Student: A tryptophan sits in a loop at the edge of this site, on the proteinase inhibitor I42 chagasin domain-containing protein from Chitinophagaceae. How does our helical minibinder meet it?

The target is MQEYQLSESDNGKKLQLKMDDHIVIKLPSSPGTGYNWEVQPNNHFMVSHQYTTQSDAGVGAGGMDVFELNPQTQVQNGSIRFIYRRAWEDASKAGKTFSISYQIQ

The starting binder is SEEEDLKLIIKFLKELYKANGGELTENIKDFLYEFAKHALEYVKKVKKEKPNMNEEEFKKVIIEFFKLLSEEEKQ

In silico complex, binder last:
């Protein structure tokens, strides 16, 4: 059992996973811009998504999208993609993307 | 009050998000709350010029804020 902790700098990383491995991806966001991270459809993992902030009363507090990925099936080649977009704009206007590729044994 | 304005902003954001096919999960509610605080700061600026806005005028101000955010990105 391995737990992988990934951040934005891990974009494009390739992982060798076992079915009992766990991935945590933390992607920062700026809530004042309206941008937020979203996972694209993927049936290789059970994905949970939480949004957290630094607790303060002021405008400008940083945001963090936290995704937890648990393998659901064996895969020879797979990828999972996340996009950084505003909910009221089309996905084609995403500002950033994050992806990883993997094998799940 | 600011509290009443914030609640109205959050309500409008939730309605808009759902109208665009979104699901109000807990992460989205938390995000919309944080974004609403930023929208409130813009509303406060507009209220200095227009202190007595009805609900329709209020919604227009929020849409104006969205446009400003998009224009800043292009520049």
């Amino acid at each position: 059992m391995q737990e992988y902790q990934l951040s934005e700098s891990d974009n494009g990383k390739k992982l060798q996973l076992k079915m009992d491995d766990h991935i945590v991806i933390k992607l920062p966001s700026s809530p004042g811009t309206g941008y937020n991270w979203e996972v694209q459809p993927n049936n290789h993992f059970m994905v949970s998504h939480q949004y957290t902030t630094q607790s303060d009363a002021g405008v400008g507090a940083g945001g963090m999208d936290v995704f937890e990925l648990n393998p659901q099936t064996q895969v020879q080649n797979g990828s999972i993609r996340f996009i950084y977009r505003r909910a009221w704009e089309d996905a084609s206007k995403a500002g950033k993307t994050f992806s990883i590729s993997y094998q799940i044994q | 009050s600011e509290e009443e304005d914030l609640k109205l902003i959050i309500k409008f954001l939730k309605e808009l998000y759902k109208a665009n096919g979104g699901e109000l999960t807990e992460n989205i509610k938390d995000f919309l709350y944080e974004f609403a605080k930023h929208a409130l700061e813009y509303v406060k600026k507009v209220k200095k010029e227009k202190p007595n806005m009805n609900e329709e005028e209020f919604k227009k101000v929020i849409i104006e804020f969205f446009k400003l955010l998009s224009e800043e990105e292009k520049q």

Tutor: All structures and binding outcomes here are computed predictions, with nothing measured experimentally. That tryptophan, target Trp88, touches binder Phe35, Phe66 and Leu69. The binder's second helix lies across target Pro31 to Asn36, and its third reaches target Arg86.

Student: In the third helix, what comes of leucine 69 to glycine, serine 70 to aspartate and glutamate 72 to tyrosine?

Tutor: Leu69 touches target Arg86 and Trp88, Ser70 hydrogen-bonds to target Glu89, and Glu72 has no steady partner. Together the substitutions are expected to enhance affinity, making this variant the current lead. Asp70 hydrogen-bonds to target Tyr35 and forms a salt bridge with Arg86, perhaps outweighing repulsion from Glu89. Tyr72 meets target Thr33, Gly69 makes little contact, and the first helix gains packing on Trp88. No substitution can be credited alone.

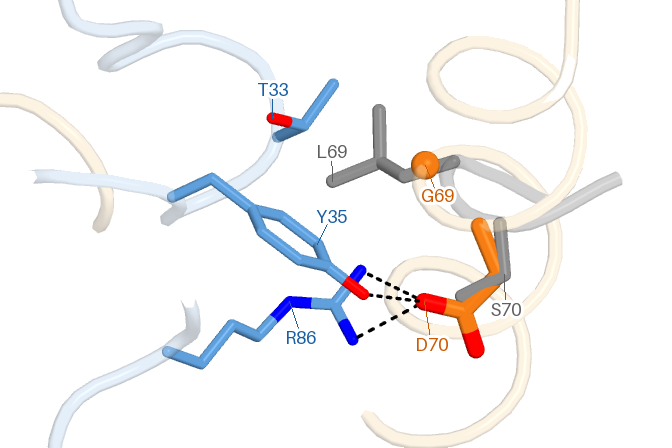
Serine 70 to aspartate and leucine 69 to glycine, with old side chains gray, new ones orange, and target Thr33, Tyr35 and Arg86 blue. In every panel, a dashed line is a polar contact in that particular model; the discussion ignores those that don't recur across predictions.

Student: What about asparagine 20 to glutamine with phenylalanine 66 to isoleucine?

Tutor: Asn20 hydrogen-bonds to the backbone of target Trp88, while Phe66 rests against Arg86 and Trp88. Predicted binding is much weaker. Gln20 loses that bond and Ile66 loses the Arg86 packing, either of which could loosen the hold on this loop.

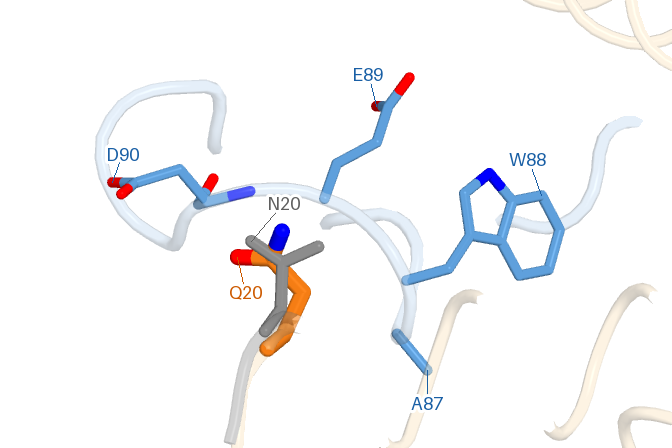
Asparagine 20 to glutamine, beside target Trp88 and Glu89.

Student: And histidine 38 to tyrosine, in the second helix?

Tutor: His38 lies against target Pro31 and Gly32. Predicted binding is about the same, so the current lead stays. Tyr38 covers the same residues, suggesting either ring serves.

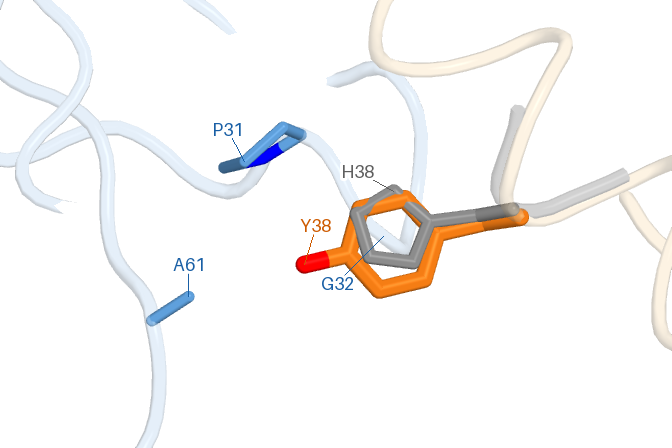
Histidine 38 to tyrosine, near target Pro31 and Gly32.

Student: How about phenylalanine 31 to tyrosine with phenylalanine 35 to histidine?

Tutor: Phe31 spans a target patch including Pro31, Asn36 and Tyr51; Phe35 covers target Gly32 to Gly34 and Trp88. The modelled interface deteriorates sharply, with no reliable pose. Both rings become more polar, which may make burying them costly.

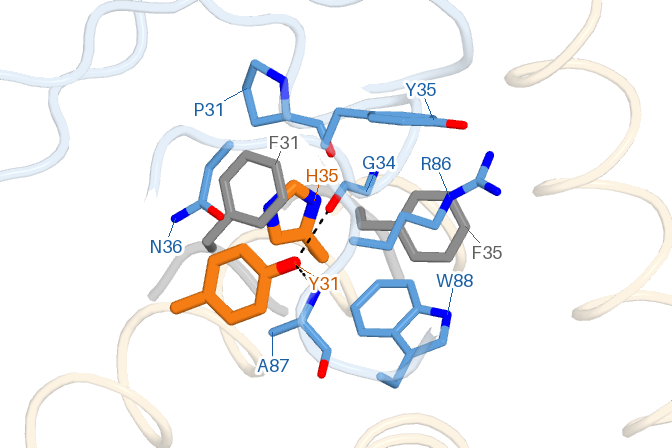
Phenylalanine 31 to tyrosine and phenylalanine 35 to histidine, with target Gly34, Asn36 and Trp88.

Student: What does phenylalanine 31 to tyrosine do alone, on that same patch?

Tutor: It is expected to reduce affinity. Tyr31 hydrogen-bonds to the backbone of target Gly34 but loses Ser30, Pro31 and Tyr35. Accommodating the added hydroxyl probably shifts the ring.

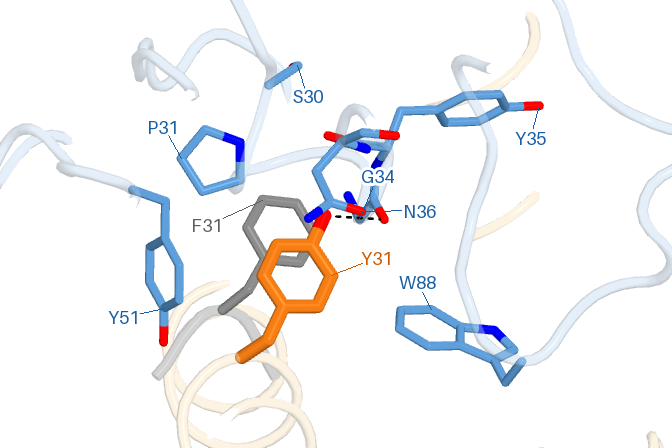
Phenylalanine 31 to tyrosine, among target Pro31, Gly34 and Tyr51.

Student: And leucine 13 to tryptophan, in the first helix?

Tutor: Leu13 touches target Trp88. Predicted binding is far weaker, and the binder cannot be placed confidently. The large indole may crowd the space Trp88 occupies.

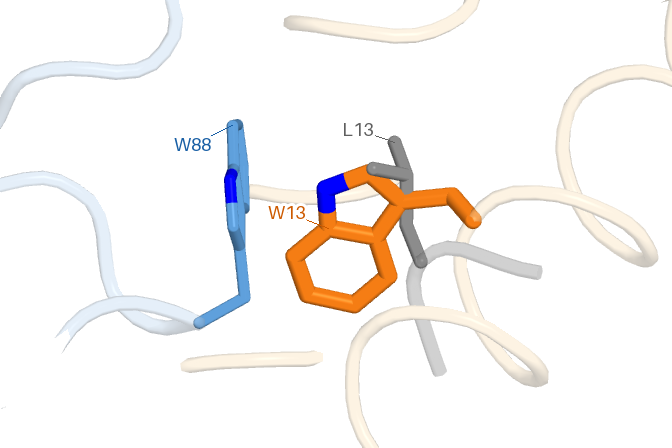
Leucine 13 to tryptophan, beside target Trp88.

Student: What follows from phenylalanine 31 to tryptophan, phenylalanine 66 to tyrosine and tyrosine 72 to phenylalanine?

Tutor: On the target, these respectively touch the Asn36 patch, Arg86 and Trp88, and Thr33. The modelled interface deteriorates greatly. Larger side chains at 31 and 66 might clash, but without a trustworthy pose the cause stays open.

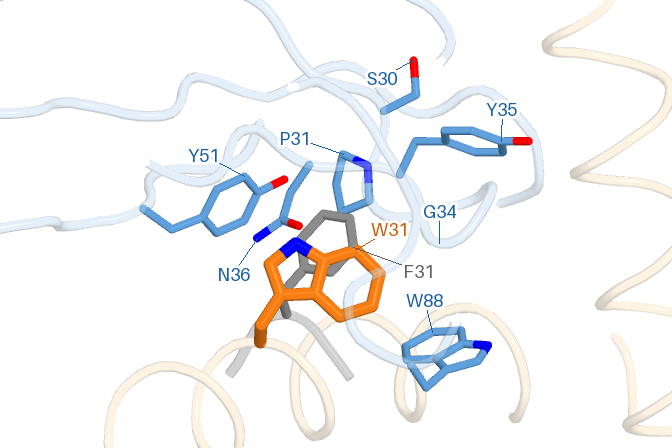
Phenylalanine 31 to tryptophan, near target Asn36, Tyr51 and Trp88.

Student: What about glutamate 73 to aspartate?

Tutor: In the current lead, Glu73 hydrogen-bonds to target Ser30, Thr33 and Tyr84. The substitution is expected to reduce affinity greatly, and no dependable pose emerges. The charge is unchanged, so the shorter reach probably matters.

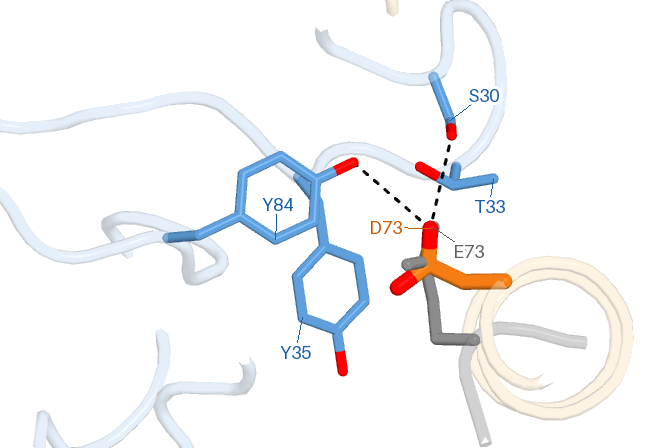
Glutamate 73 to aspartate, with target Ser30, Thr33 and Tyr84.

Student: And phenylalanine 31 to arginine, aspartate 70 to glutamate and glutamate 73 to phenylalanine?

Tutor: Phe31 covers the target's Asn36 patch, Asp70 pairs with target Arg86, and Glu73 makes the bonds just described. Predicted binding is much weaker, with the placement uncertain. A phenyl ring cannot supply those hydrogen bonds, though any of the substitutions may contribute.

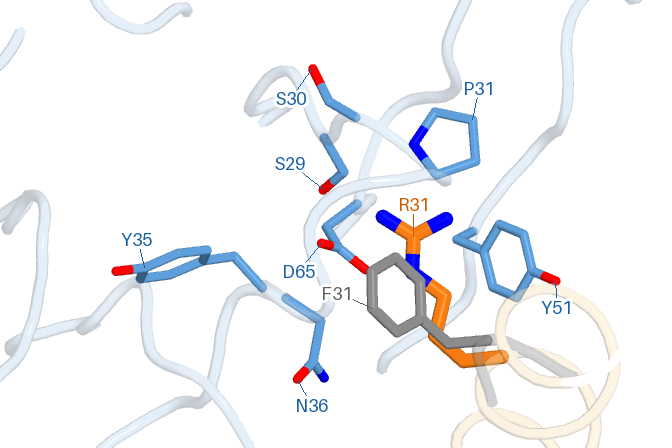
Phenylalanine 31 to arginine, near target Asn36, Tyr51 and Asp65.

Student: How does leucine 32 to isoleucine fare?

Tutor: Leu32 sits against target Trp88. The modelled interface deteriorates. Ile32 still touches Trp88, so the contacts do not explain the difference.

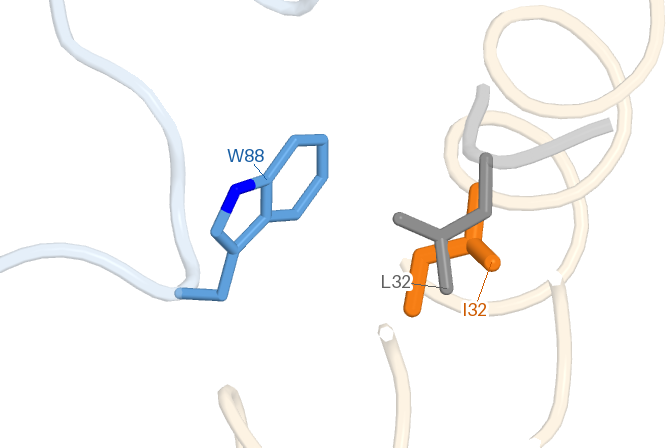
Leucine 32 to isoleucine, beside target Trp88.

Student: What of phenylalanine 35 to lysine with aspartate 70 to glutamine?

Tutor: Phe35 covers target Gly32 to Gly34 and Trp88, while Asp70 engages target Tyr35 and Arg86. This variant is expected to reduce affinity severely and has no convincing pose. Losing either the ring or the negative charge could be responsible.

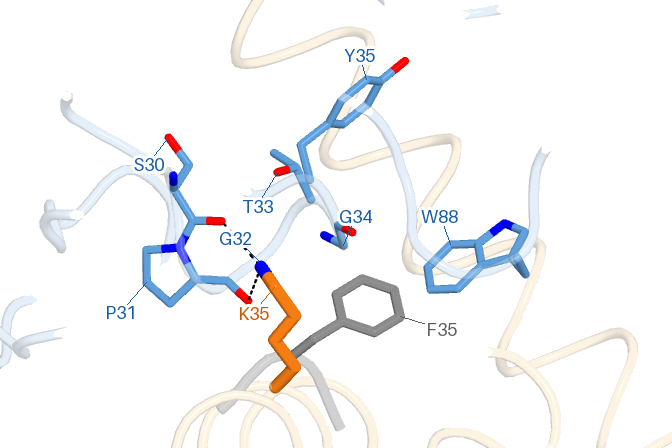
Phenylalanine 35 to lysine, with target Gly32, Tyr35 and Trp88.

Student: And phenylalanine 35 to lysine alone, over that same surface?

Tutor: Predicted binding is again far weaker, with no reliable placement, so this substitution suffices. Glycines expose backbone that a flat ring can cover, and a flexible, charged lysine probably suits it poorly.

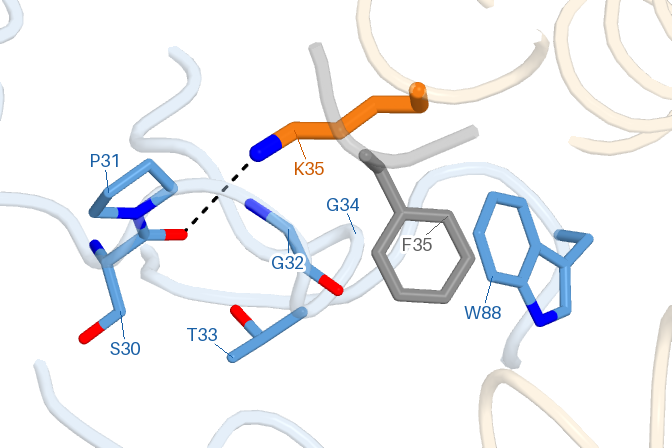
Phenylalanine 35 to lysine, near target Gly32, Gly34 and Trp88.

Student: What happens with phenylalanine 31 to glutamine?

Tutor: Phe31 touches target Ser30, Pro31, Gly34, Tyr35, Asn36 and Tyr51. The modelled interface improves, and this becomes the current lead. Gln31 keeps only Asn36 and Tyr51, so added contact is not the explanation. A slimmer, neutral amide may sit more comfortably beside these polar residues.

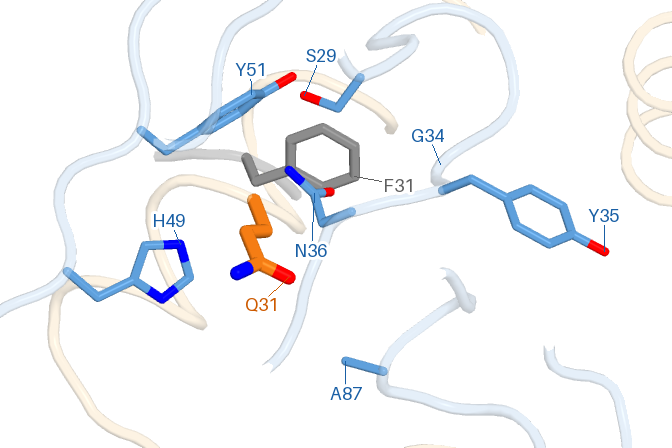
Phenylalanine 31 to glutamine, beside target Asn36 and Tyr51.

Student: And leucine 16 to proline with leucine 32 to valine?

Tutor: Both leucines touch target Trp88. Predicted binding is much weaker. Val32 keeps that contact, but Pro16 and binder Phe66 lose it. Proline lacks a backbone amide hydrogen and may distort the first helix, although its effect is not isolated.

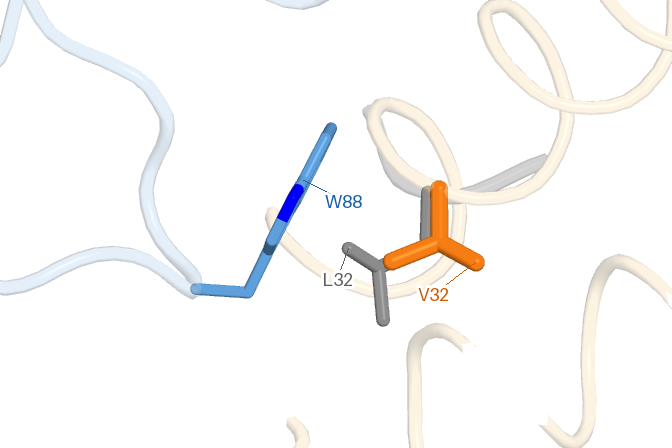
Leucine 32 to valine, next to target Trp88.

Student: What about glutamine 31 to arginine, glutamate 34 to alanine and glutamate 73 to aspartate?

Tutor: Their target partners are, respectively, Asn36 and Tyr51; Tyr51 and Thr53; and Thr33, Tyr35 and Tyr84. The modelled interface deteriorates badly. Arg31 gains a salt bridge to target Glu38, but Ala34 loses steady contact and Asp73 keeps only Tyr84. The losses seem to outweigh the gain.

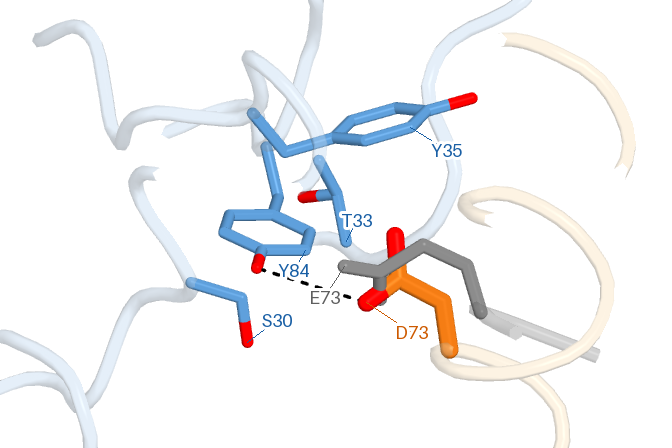
Glutamate 73 to aspartate, near target Thr33, Tyr35 and Tyr84.

Student: How do glutamate 34 to tyrosine and histidine 38 to threonine fare?

Tutor: Glu34 rests on target Tyr51 and Thr53, and His38 on target Pro31 and Gly32. The pair is expected to reduce affinity greatly. Tyr34 trades Tyr51 for Pro31, while Thr38 reaches only Gly32, possibly seating the second helix less well.

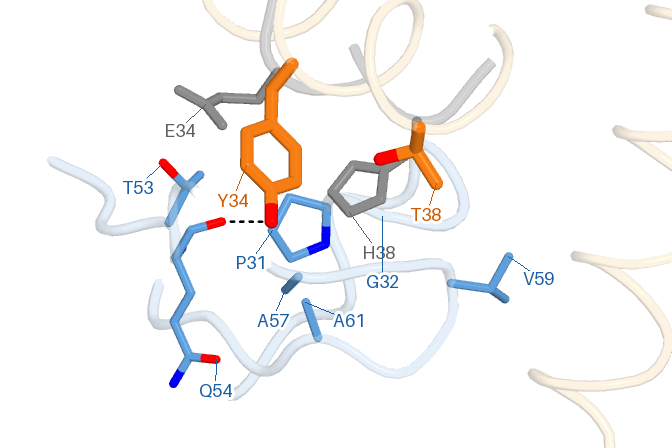
Glutamate 34 to tyrosine and histidine 38 to threonine, with target Pro31, Gly32 and Thr53.

Student: And glutamate 73 to glutamine?

Tutor: Glu73 now hydrogen-bonds to target Thr33 and Tyr84. Predicted binding is far weaker. Gln73 keeps the Thr33 bond but loses Tyr84. Its length is similar, which suggests the carboxylate matters as well as the reach.

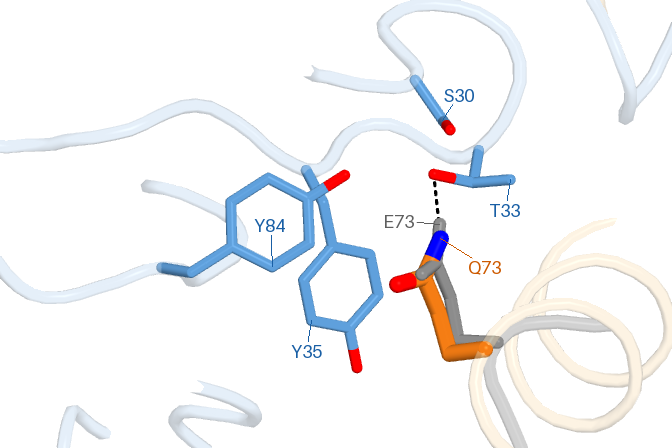
Glutamate 73 to glutamine, beside target Thr33 and Tyr84.

Student: What comes of tyrosine 17 to leucine with histidine 38 to tyrosine?

Tutor: Tyr17 touches target Ala87 and Trp88, and His38 touches target Pro31 and Gly32. Predicted binding is stronger, and both substitutions join the current lead. Each keeps its partners, while binder Asn20, Ile28 and Phe66 gain packing on target Glu89, Ala87 and Arg86, respectively. Since Tyr38 alone is neutral in an earlier lead, the smaller Leu17 may let the loop settle closer, though a joint effect is possible.

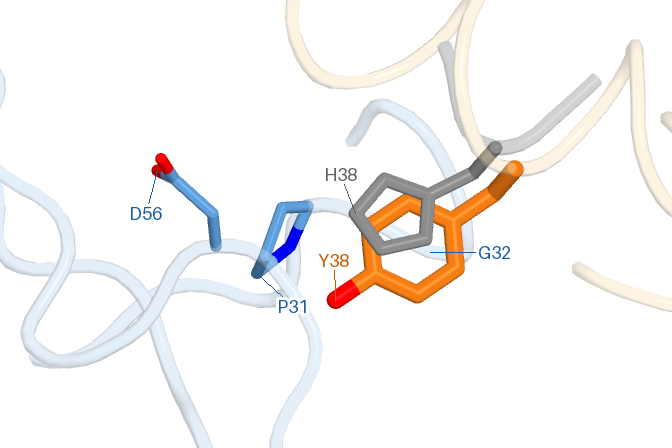
Histidine 38 to tyrosine, with target Pro31, Gly32 and Asp56.

Student: Which design is best overall?

Tutor: That variant, with far stronger predicted binding than the start. It carries Leu17, Gln31, Tyr38, Gly69, Asp70 and Tyr72, and reads SEEEDLKLIIKFLKELLKANGGELTENIKDQLYEFAKYALEYVKKVKKEKPNMNEEEFKKVIIEFFKLGDEYEKQ

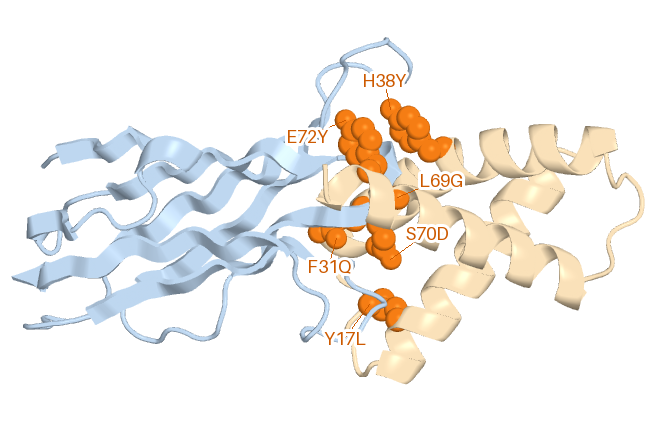
The final complex, with the target pale blue, the binder pale orange and side chains that differ from the start as orange spheres.

Student: So what does this target want from a binder?

Tutor: The predictions favor a hydrophobic enclosure for target Trp88, built from binder leucines 13, 16, 17 and 32 with Phe35 and Phe66, and edged by Asn20 bonding to the loop's backbone. They favor rings at binder positions 35 and 38 over target Pro31 to Gly34, and a neutral glutamine at binder position 31. In the third helix, Asp70 pairs with target Arg86, and position 73 appears to need glutamate's length and charge for target Thr33 and Tyr84. They disfavor extra bulk at binder positions 13 and 31, isoleucine at 32, lysine at 35, and shortening or neutralizing Glu73.